A histidine on one of the target's helices offers a binder both a ring to lean on and a partner for hydrogen bonds. It belongs to a short chain dehydrogenase-like proteobacteria domain-containing protein from Novosphingobium, and the binder facing it is a nanobody. All structures here are models, and every effect on binding is computed from them rather than measured.

Target sequence: MLVPVGPLPDDPLQAAARFHGEVLPGLLAHLEQAGDHLTLVFDPASFPHEDWRRAAIATLARERTPVRINAIAGDDPAALAATAHYIAHAPGLTGQYLIVAPD

Starting nanobody, numbered sequentially rather than by an antibody scheme: QVQLQESGGGLVQAGGSLRLSCAASGSISSFNVDDWDRQAPGKQRELVATIIGADATSYADSVKGRFTISRDNAKNTVYLQMNSLKPEDTAVYYCNAVYYSSDRPNDLYWGQGTQVTVSS

The predicted pose of the binder on its target:
């Protein structure tokens, strides 16, 4: 299952707060219906966002085993779609945050 | 209050075709990632097809060349055209959509599933 995170604030602290306070509770309420895997799609963000995004995905994947949970970030729809299908069909891949380059 | 309605499933003979529809109703914003998953009895859920934006598509290897995902943004509807169906395509098919509303960004909307049965 492939889920866009949607818009987040540009400030890294505010973005992290919104993800954990508003986005994540909505995901968790529906997670039991996601099946065996979930891939989040983030918009591109500057370097200060990378640490909180990686930590959030690693934590989420650990807390919701055996569901595989990963994230990708980018703005090229074709590259995102291809990467999402790779992740969905890669057993054992969980807790990863991947920045997807344009084609 | 967005609701998803799946339709178009049923029983079909091998080699036949079906078109699945996933229609959203209610107030929604325009950017969508939509996918179709399937689950056969005793199998893991498999991502079958994805569409991002207008026409960025990807498919599982097992369905490439036979299945086509498309979106009609005017109707808020995603389609899965399934051709050259095989008994191995027998599964419950689920549509998943994420729509943004002005008051609840990132709401996830989830279909109930539609049965596709392909007889030999």
């Amino acid at each position: 299952m492939l889920v866009p995170v949607g818009p987040l604030p540009d400030d890294p602290l505010q973005a992290a707060a919104r993800f954990h306070g508003e986005v994540l509770p909505g995901l968790l309420a529906h997670l039991e219906q996601a099946g065996d895997h979930l891939t989040l799609v983030f918009d591109p963000a500057s370097f200060p966002h990378e640490d909180w995004r990686r930590a959030a995905i690693a934590t989420l994947a650990r807390e919701r085993t055996p569901v595989r949970i990963n994230a990708i970030a980018g703005d090229d729809p074709a590259a995102l779609a291809a990467t999402a299908h790779y992740i969905a069909h890669a057993p054992g891949l969980t807790g990863q945050y991947l920045i997807v380059a344009p084609d | 209050q967005v609701q998803l309605q799946e339709s178009g499933g049923g029983l079909v003979q091998a080699g036949g075709s079906l078109r699945l529809s996933c229609a959203a109703s209610g107030s929604i914003s325009s950017f969508n990632v939509d996918d179709w998953d399937r689950q056969a009895p005793g199998k893991q859920r498999e991502l079958v097809a994805t569409i991002i934006g207008a026409d960025a598509t990807s498919y599982a290897d097992s369905v490439k060349g036979r299945f086509t995902i498309s979106r009609d943004n005017a109707k808020n509807t995603v389609y899965l055209q399934m051709n050259s169906l095989k008994p191995e395509d027998t599964a419950v098919y689920y549509c998943n959509a994420v729509y943004y509303s002005s008051d609840r960004p990132n709401d996830l909307y989830w279909g109930q599933g539609t049965q596709v049965t392909v007889s030999s």

That histidine is the target's His85. The nanobody's CDR2 loop lies against it and the nearby Pro77, Leu80 and Ala81. CDR1 and CDR3 meet the target's opening strand, Met1 to Pro4, and CDR3 also reaches target His30. Each trial makes substitutions in the best nanobody so far, the incumbent, and is compared with it.

What happens in trial 1, with isoleucine 52 to leucine in CDR2 and aspartate 107 to tyrosine in CDR3?

Prediction: The pair is computed to be unfavorable. Ile52 rests on target Pro77, Leu80 and Ala81, while Asp107 has no lasting contact. The variant has no reliable placement on the target, so we cannot see which substitution is responsible.

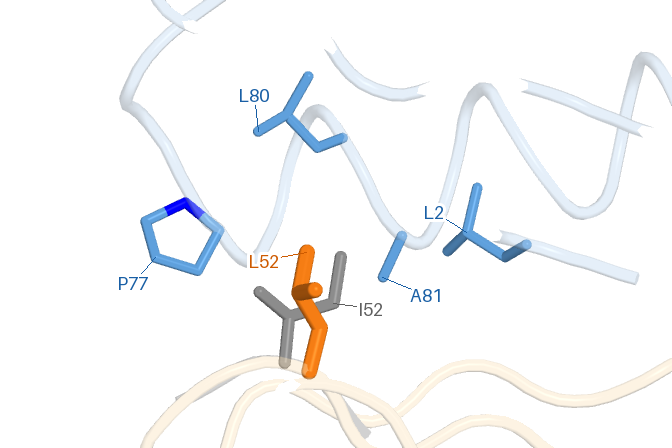
Isoleucine 52 to leucine near target Pro77, Leu80 and Ala81, with the old side chain gray, the new one orange and target residues blue. Throughout, dashed lines are the polar contacts of just the one model drawn; some don't hold up in repeat predictions, and the text doesn't count them.

How does trial 2 fare, with serine 58 to proline in CDR2 and leucine 108 to valine in CDR3?

Prediction: It is predicted to bind far worse. Ser58 touches target Ala81 and hydrogen-bonds through its backbone to His85, and Leu108 covers target Val3 and His30. No dependable complex emerges. Proline restricts the backbone and removes its amide hydrogen, while valine shortens a nonpolar side chain, so either could be costly.

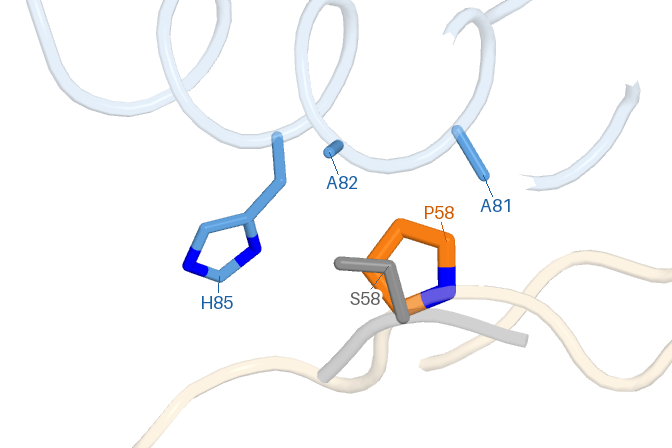
Serine 58 to proline beside target Ala81, Ala82 and His85.

What if trial 3 combines isoleucine 52 to leucine with valine 98 to leucine in CDR3?

Prediction: The result is computed to be strongly unfavorable. Val98 sits against target Val3 and Pro4, where a longer side chain may not fit. That is only an inference, since the variant's position is uncertain and residue 52 changes too.

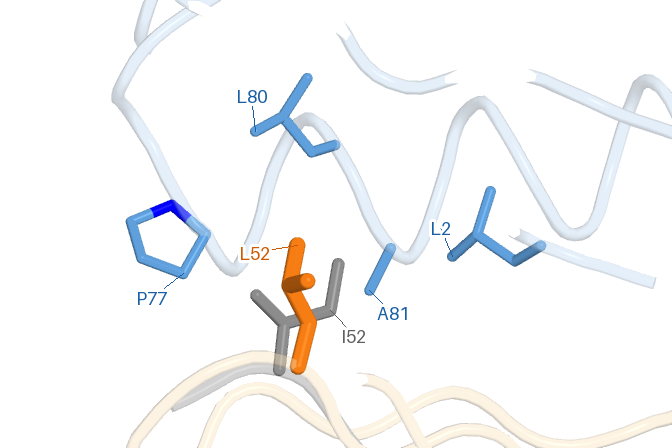
Isoleucine 52 to leucine among target Leu2, Pro77, Leu80 and Ala81.

What comes of serine 58 to alanine and tyrosine 100 to arginine, in CDR3, in trial 4?

Prediction: This design is predicted to bind better and becomes the incumbent. Ala58 keeps the contacts with target Ala81 and His85, including the backbone hydrogen bond, so the serine hydroxyl looks dispensable.

Tyr100 lay along target Pro4, Gly6 and Pro7 and bonded to the Gly6 backbone, whereas Arg100 only grazes Pro7. Binder Asn106 also loses target Val23, and binder Trp110 its bond to the target's Gln33 backbone. These losses do not explain the gain.

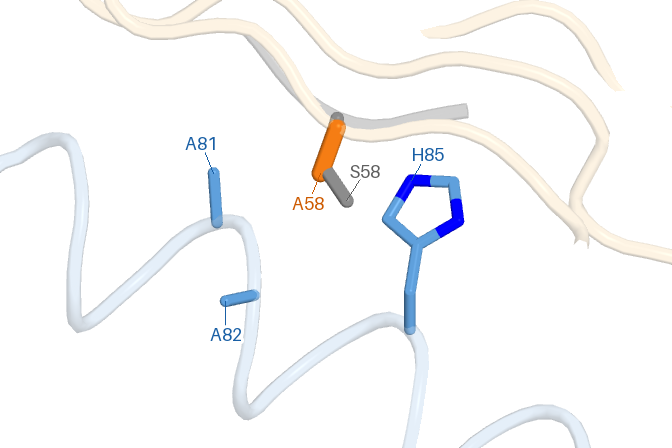
Serine 58 to alanine beside target Ala81, Ala82 and His85.

Where does trial 5 land, with tyrosine 59 to leucine in CDR2 and asparagine 106 to tryptophan in CDR3?

Prediction: Binding is computed to be about the same, and the incumbent stays. Either residue at 59 only brushes target His85. Trp106 keeps the hydrogen bond that Asn106 makes to the target's Pro4 backbone and adds contact with Val3, Val5, Gly26 and Leu27. Covering more surface does not guarantee a gain.

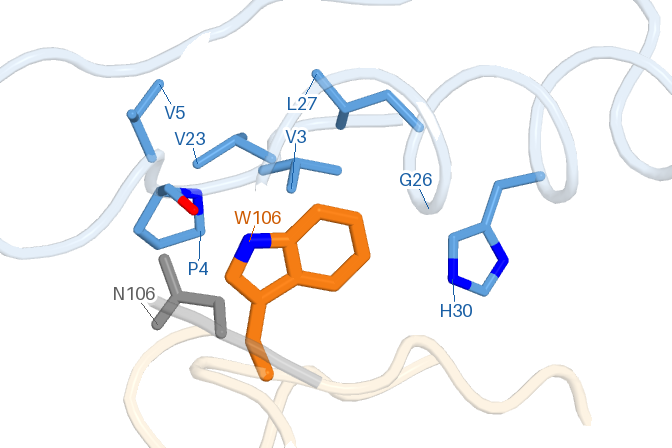
Asparagine 106 to tryptophan near target Val3, Pro4, Val5, Gly26 and Leu27.

And trial 6, with isoleucine 52 to leucine and proline 105 to tyrosine in CDR3?

Prediction: The pair is computed to be favorable, and both substitutions are carried forward. Leu52 covers the same nonpolar patch as isoleucine, target Pro77, Leu80 and Ala81. Pro105 lay against target Val23, whereas Tyr105 just skims Glu22. The contacts give no clear reason for the gain, but the setbacks in trials 1 and 3 evidently did not rule out leucine at 52.

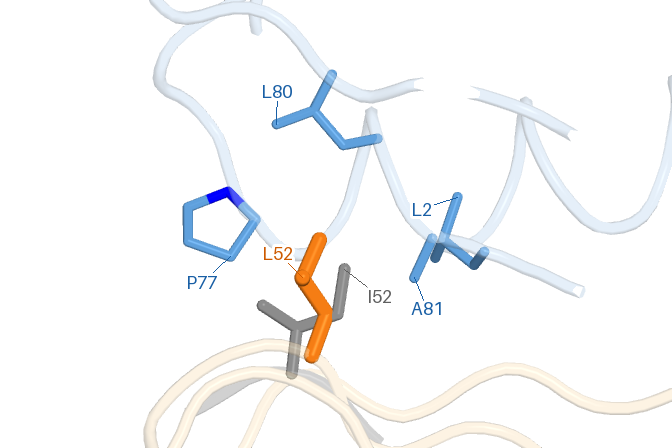
Isoleucine 52 to leucine against target Pro77, Leu80 and Ala81.

What follows in trial 7 from leucine 52 to proline and aspartate 103 to asparagine in CDR3?

Prediction: Far worse binding is predicted, with no trustworthy docking. Asp103 only grazes target Pro7, while Leu52 covers the Pro77 patch. Proline could both withdraw that cover and distort CDR2, though the lost charge at 103 may also matter.

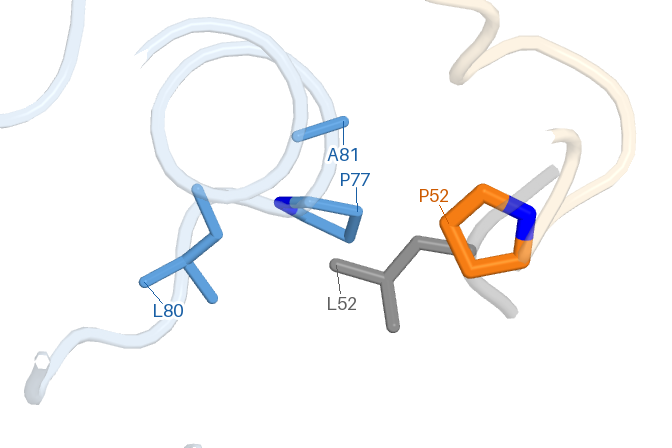
Leucine 52 to proline, overlaid on the earlier design's pose, near target Pro77, Leu80 and Ala81.

How do alanine 58 to leucine and leucine 108 to tyrosine play out in trial 8?

Prediction: Together they are computed to be strongly unfavorable. Ala58 lies close against target Ala81 and His85, and Leu108 against target Met1, Val3 and His30. No convincing complex forms. Leucine may crowd the helix, or tyrosine may bring a hydroxyl into largely nonpolar surroundings.

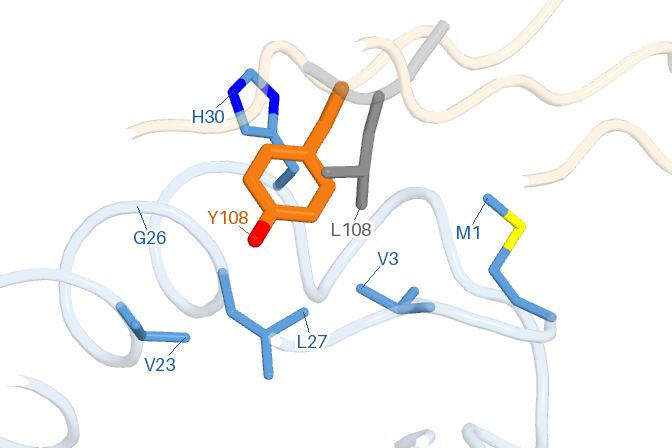
Leucine 108 to tyrosine near target Met1, Val3, Leu27 and His30.

What does trial 9 show, with leucine 52 to isoleucine and alanine 58 to serine?

Prediction: Restoring these starting residues is predicted to make binding worse. Both keep their contacts, Ile52 adds target Leu2, and binder Phe31 gains target Val41. However, binder Glu46 loses its contact and hydrogen bond with target His89, and binder Ala60 its backbone bond to His85. The pairing of Leu52 and Ala58 may seat the nanobody better along this helix.

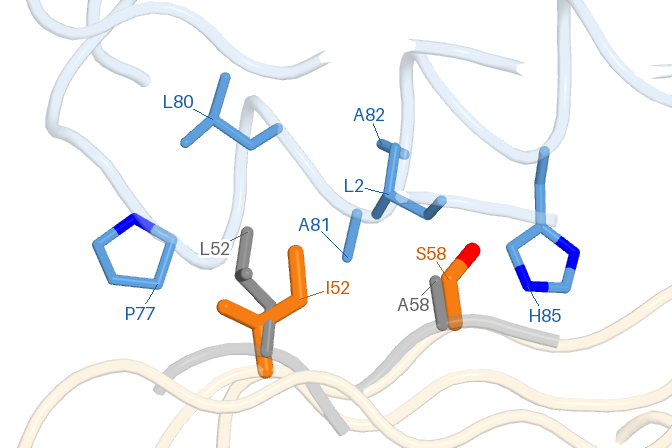
Leucine 52 to isoleucine and alanine 58 to serine along target Pro77, Leu80, Ala81 and His85.

What about leucine 52 to threonine and arginine 104 to histidine, in CDR3, in trial 10?

Prediction: This variant is predicted to bind far worse, and its placement is unresolved. Arg104 forms a salt bridge with target Glu22, despite the like charge of target Arg18 nearby. Histidine, shorter and mostly uncharged, would probably give up that bridge, while threonine offers the Pro77 patch less nonpolar surface.

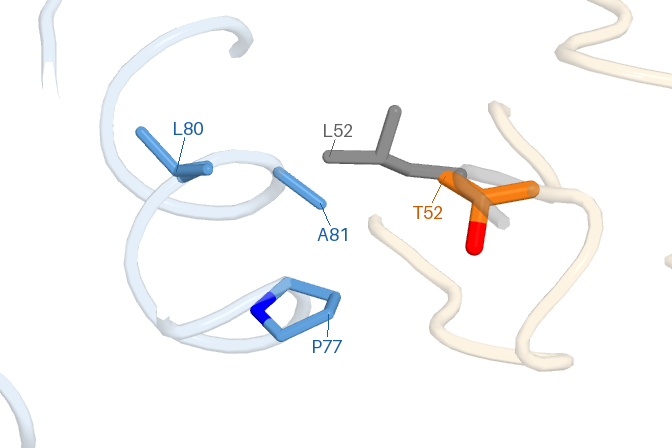
Leucine 52 to threonine, overlaid on the earlier design's pose, near target Pro77, Leu80 and Ala81.

How does the interface take alanine 56 to phenylalanine in CDR2 and asparagine 106 to isoleucine in trial 11?

Prediction: The combination is computed to be highly unfavorable, with no reliable pose. Ala56 touches target Pro77, where a ring may lack room. Isoleucine cannot offer a side-chain hydrogen bond to the target's Pro4 backbone, a bond both asparagine and tryptophan make from 106.

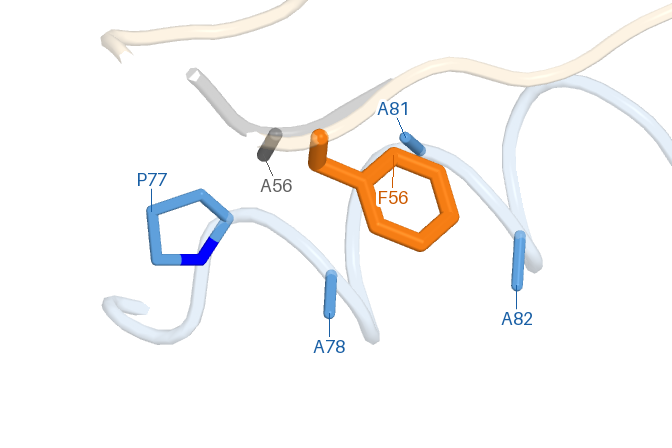
Alanine 56 to phenylalanine near target Pro77, Ala78 and Ala81.

What do alanine 56 to serine and tyrosine 105 to valine do in trial 12?

Prediction: They are predicted to make binding far worse. Ser56 keeps target Pro77 and adds Ala78, and Val105 brushes target Arg18 instead of Glu22. In the framework, binder Gln44 loses target Asp36 and binder Glu46 its bond to target His89. The nanobody may have shifted, but the local contacts hardly explain so large a drop.

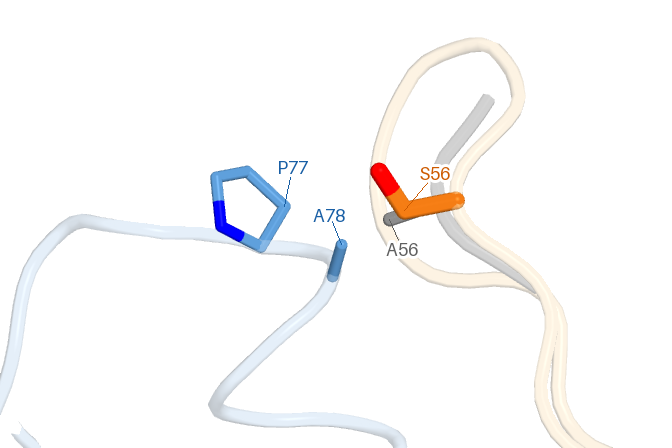
Alanine 56 to serine beside target Pro77 and Ala78.

Where does trial 13 lead, with threonine 50 to glutamine and alanine 58 to methionine, both in CDR2?

Prediction: The outcome is computed to be strongly unfavorable. Thr50 and Ala58 each touch and hydrogen-bond to target His85. With both lengthened, no credible pose is found, perhaps because they hold CDR2 away from the histidine.

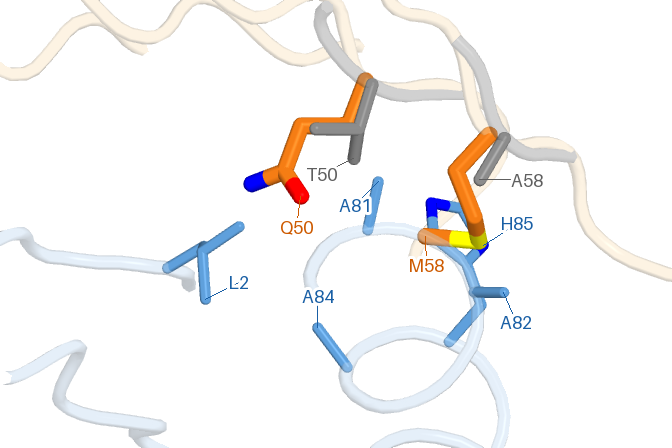
Threonine 50 to glutamine and alanine 58 to methionine, overlaid on the earlier design's pose, near target Ala81 and His85.

What results from alanine 58 to isoleucine and leucine 108 to serine in trial 14?

Prediction: Much worse binding is predicted, again without a dependable complex. Isoleucine adds branched bulk beside target Ala81 and His85, while serine removes nonpolar cover from target Met1, Val3 and His30. Every residue tried at 58 that is larger than serine has accompanied a steep drop, though always with a second substitution.

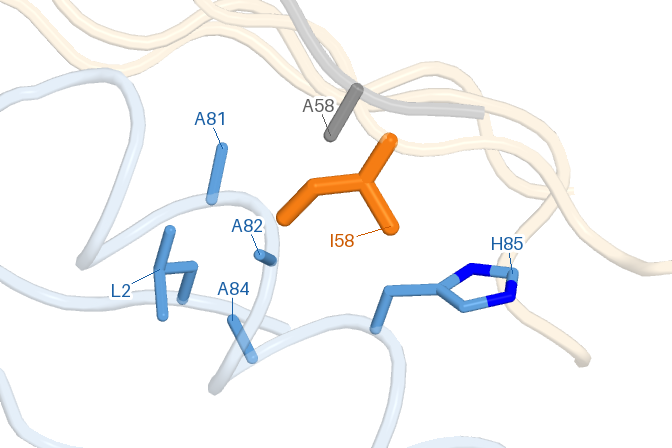
Alanine 58 to isoleucine near target Ala81, Ala84 and His85.

How does trial 15 turn out, with valine 33 to tryptophan in CDR1 and leucine 52 to histidine?

Prediction: It is predicted to bind far worse, and its pose is in doubt. Val33 fits against target Leu2 and Pro4, where tryptophan may be too large. Histidine would also put a polar ring on the nonpolar patch that Leu52 covers.

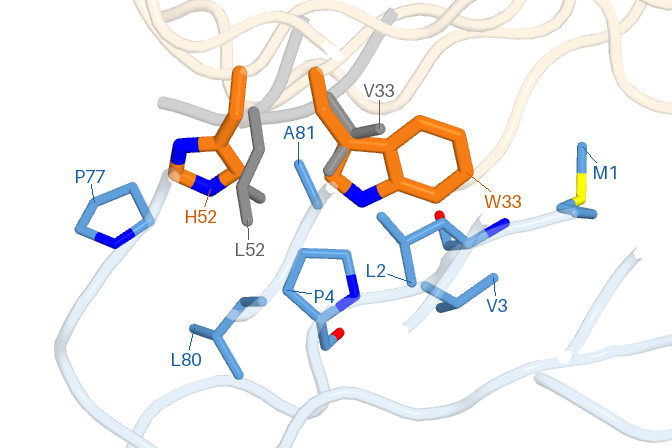
Valine 33 to tryptophan and leucine 52 to histidine, overlaid on the earlier design's pose, near target Leu2, Pro4, Pro77 and Leu80.

What is the effect of alanine 56 to glycine and alanine 58 to serine in trial 16?

Prediction: This pair is computed to be very unfavorable. Lacking alanine's methyl group, Gly56 only skims target Pro77, Ala78 and Ala81, while Ser58 keeps the contacts of Ala58. Binder Gln44 loses target Asp36, and binder Glu46 lets go of target His89, as in trial 9. Small changes in CDR2 may thus be felt in the framework.

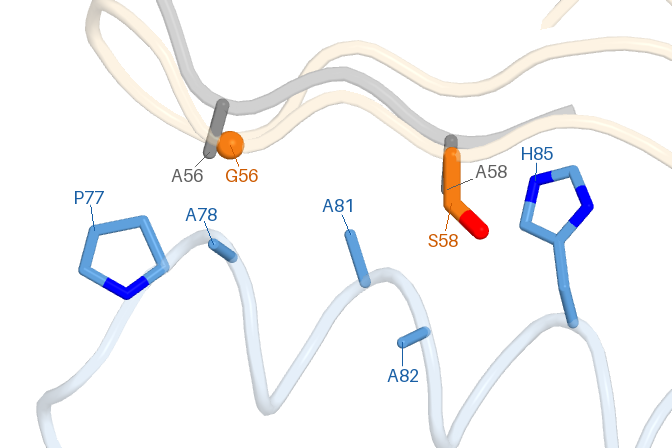
Alanine 56 to glycine and alanine 58 to serine along target Pro77, Ala78, Ala81 and His85.

What happens when trial 17 joins tyrosine 59 to leucine with leucine 108 to phenylalanine?

Prediction: The design is predicted to bind better and takes over as the incumbent. Leu59 still only brushes target His85, and binder Arg100 loses target Pro7. Phe108 meets target Met1, Val3 and His30, as leucine did, and its broad nonpolar ring may fit them more fully. That makes it the likelier contributor, although neither substitution is tested alone.

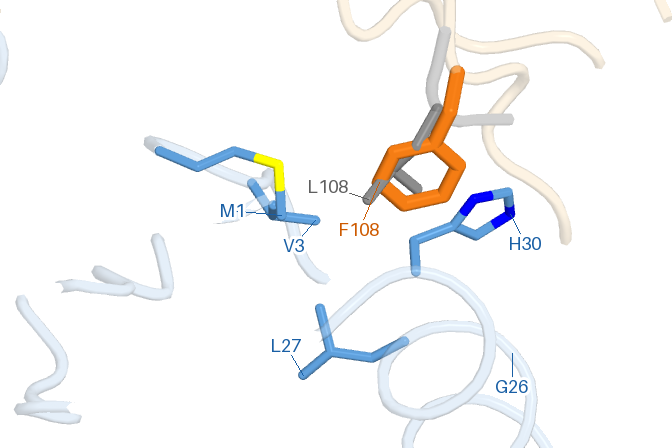
Leucine 108 to phenylalanine among target Met1, Val3, Leu27 and His30.

And what of trial 18, with alanine 56 to glycine and aspartate 107 to tyrosine?

Prediction: These substitutions are computed to be strongly unfavorable, leaving no reliable pose. Ala56 now rests on target Pro77 and Ala78, and glycine would thin that contact and loosen the loop. Asp107 has no lasting target contact but might support the shape of CDR3. Each substitution has appeared in an earlier setback, so both remain suspect.

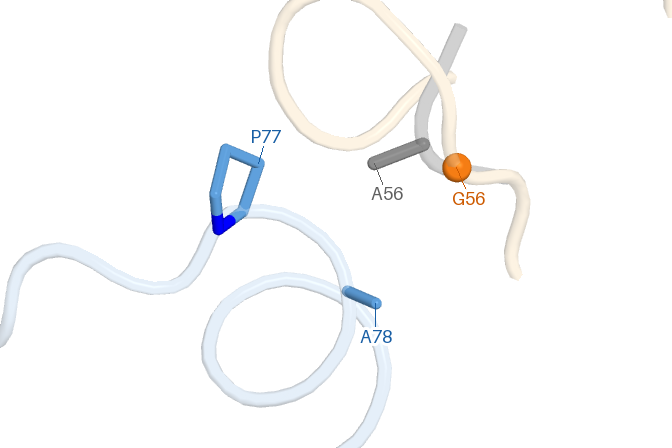
Alanine 56 to glycine, overlaid on the earlier design's pose, near target Pro77 and Ala78.

The best design overall comes from trial 17 and carries Leu52, Ala58, Leu59, Arg100, Tyr105 and Phe108. It is predicted to bind far better than the starting nanobody, with moderate confidence in the modelled interface.

Final sequence: QVQLQESGGGLVQAGGSLRLSCAASGSISSFNVDDWDRQAPGKQRELVATILGADATALADSVKGRFTISRDNAKNTVYLQMNSLKPEDTAVYYCNAVYRSSDRYNDFYWGQGTQVTVSS

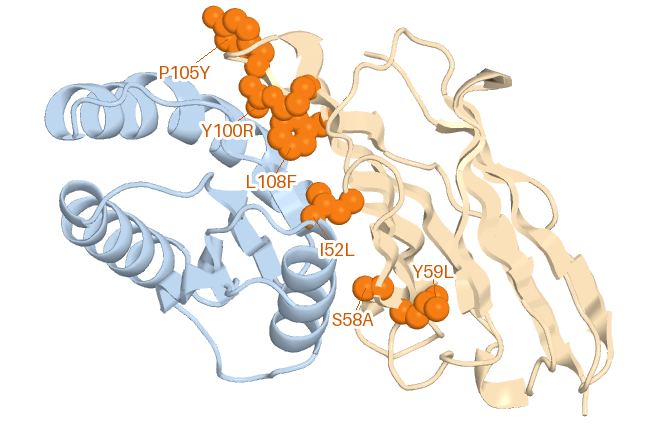
The final complex, with the target pale blue, the binder pale orange and side chains that differ from the start as orange spheres.

What, then, does this target want? Because the substitutions come in pairs, each preference is an inference. Around target His85, the predictions favor small side chains, with binder Thr50 and Ala58 supplying hydrogen bonds and Leu47 packed alongside. On the patch around target Pro77, they favor leucine at 52 and alanine at 56.

Along the target's opening strand, they favor keeping the compact Val33 and Val98, a hydrogen-bond donor at 106, and a large nonpolar residue at 108, with Phe108 and Trp110 covering target Met1 and His30. Binder Arg104 supplies the salt bridge to target Glu22. The predictions argue against proline at 52 or 58, polar residues at 52, bulk at 33 or 58, replacing Ala56 or Asp107, and shrinking the side chain at 108.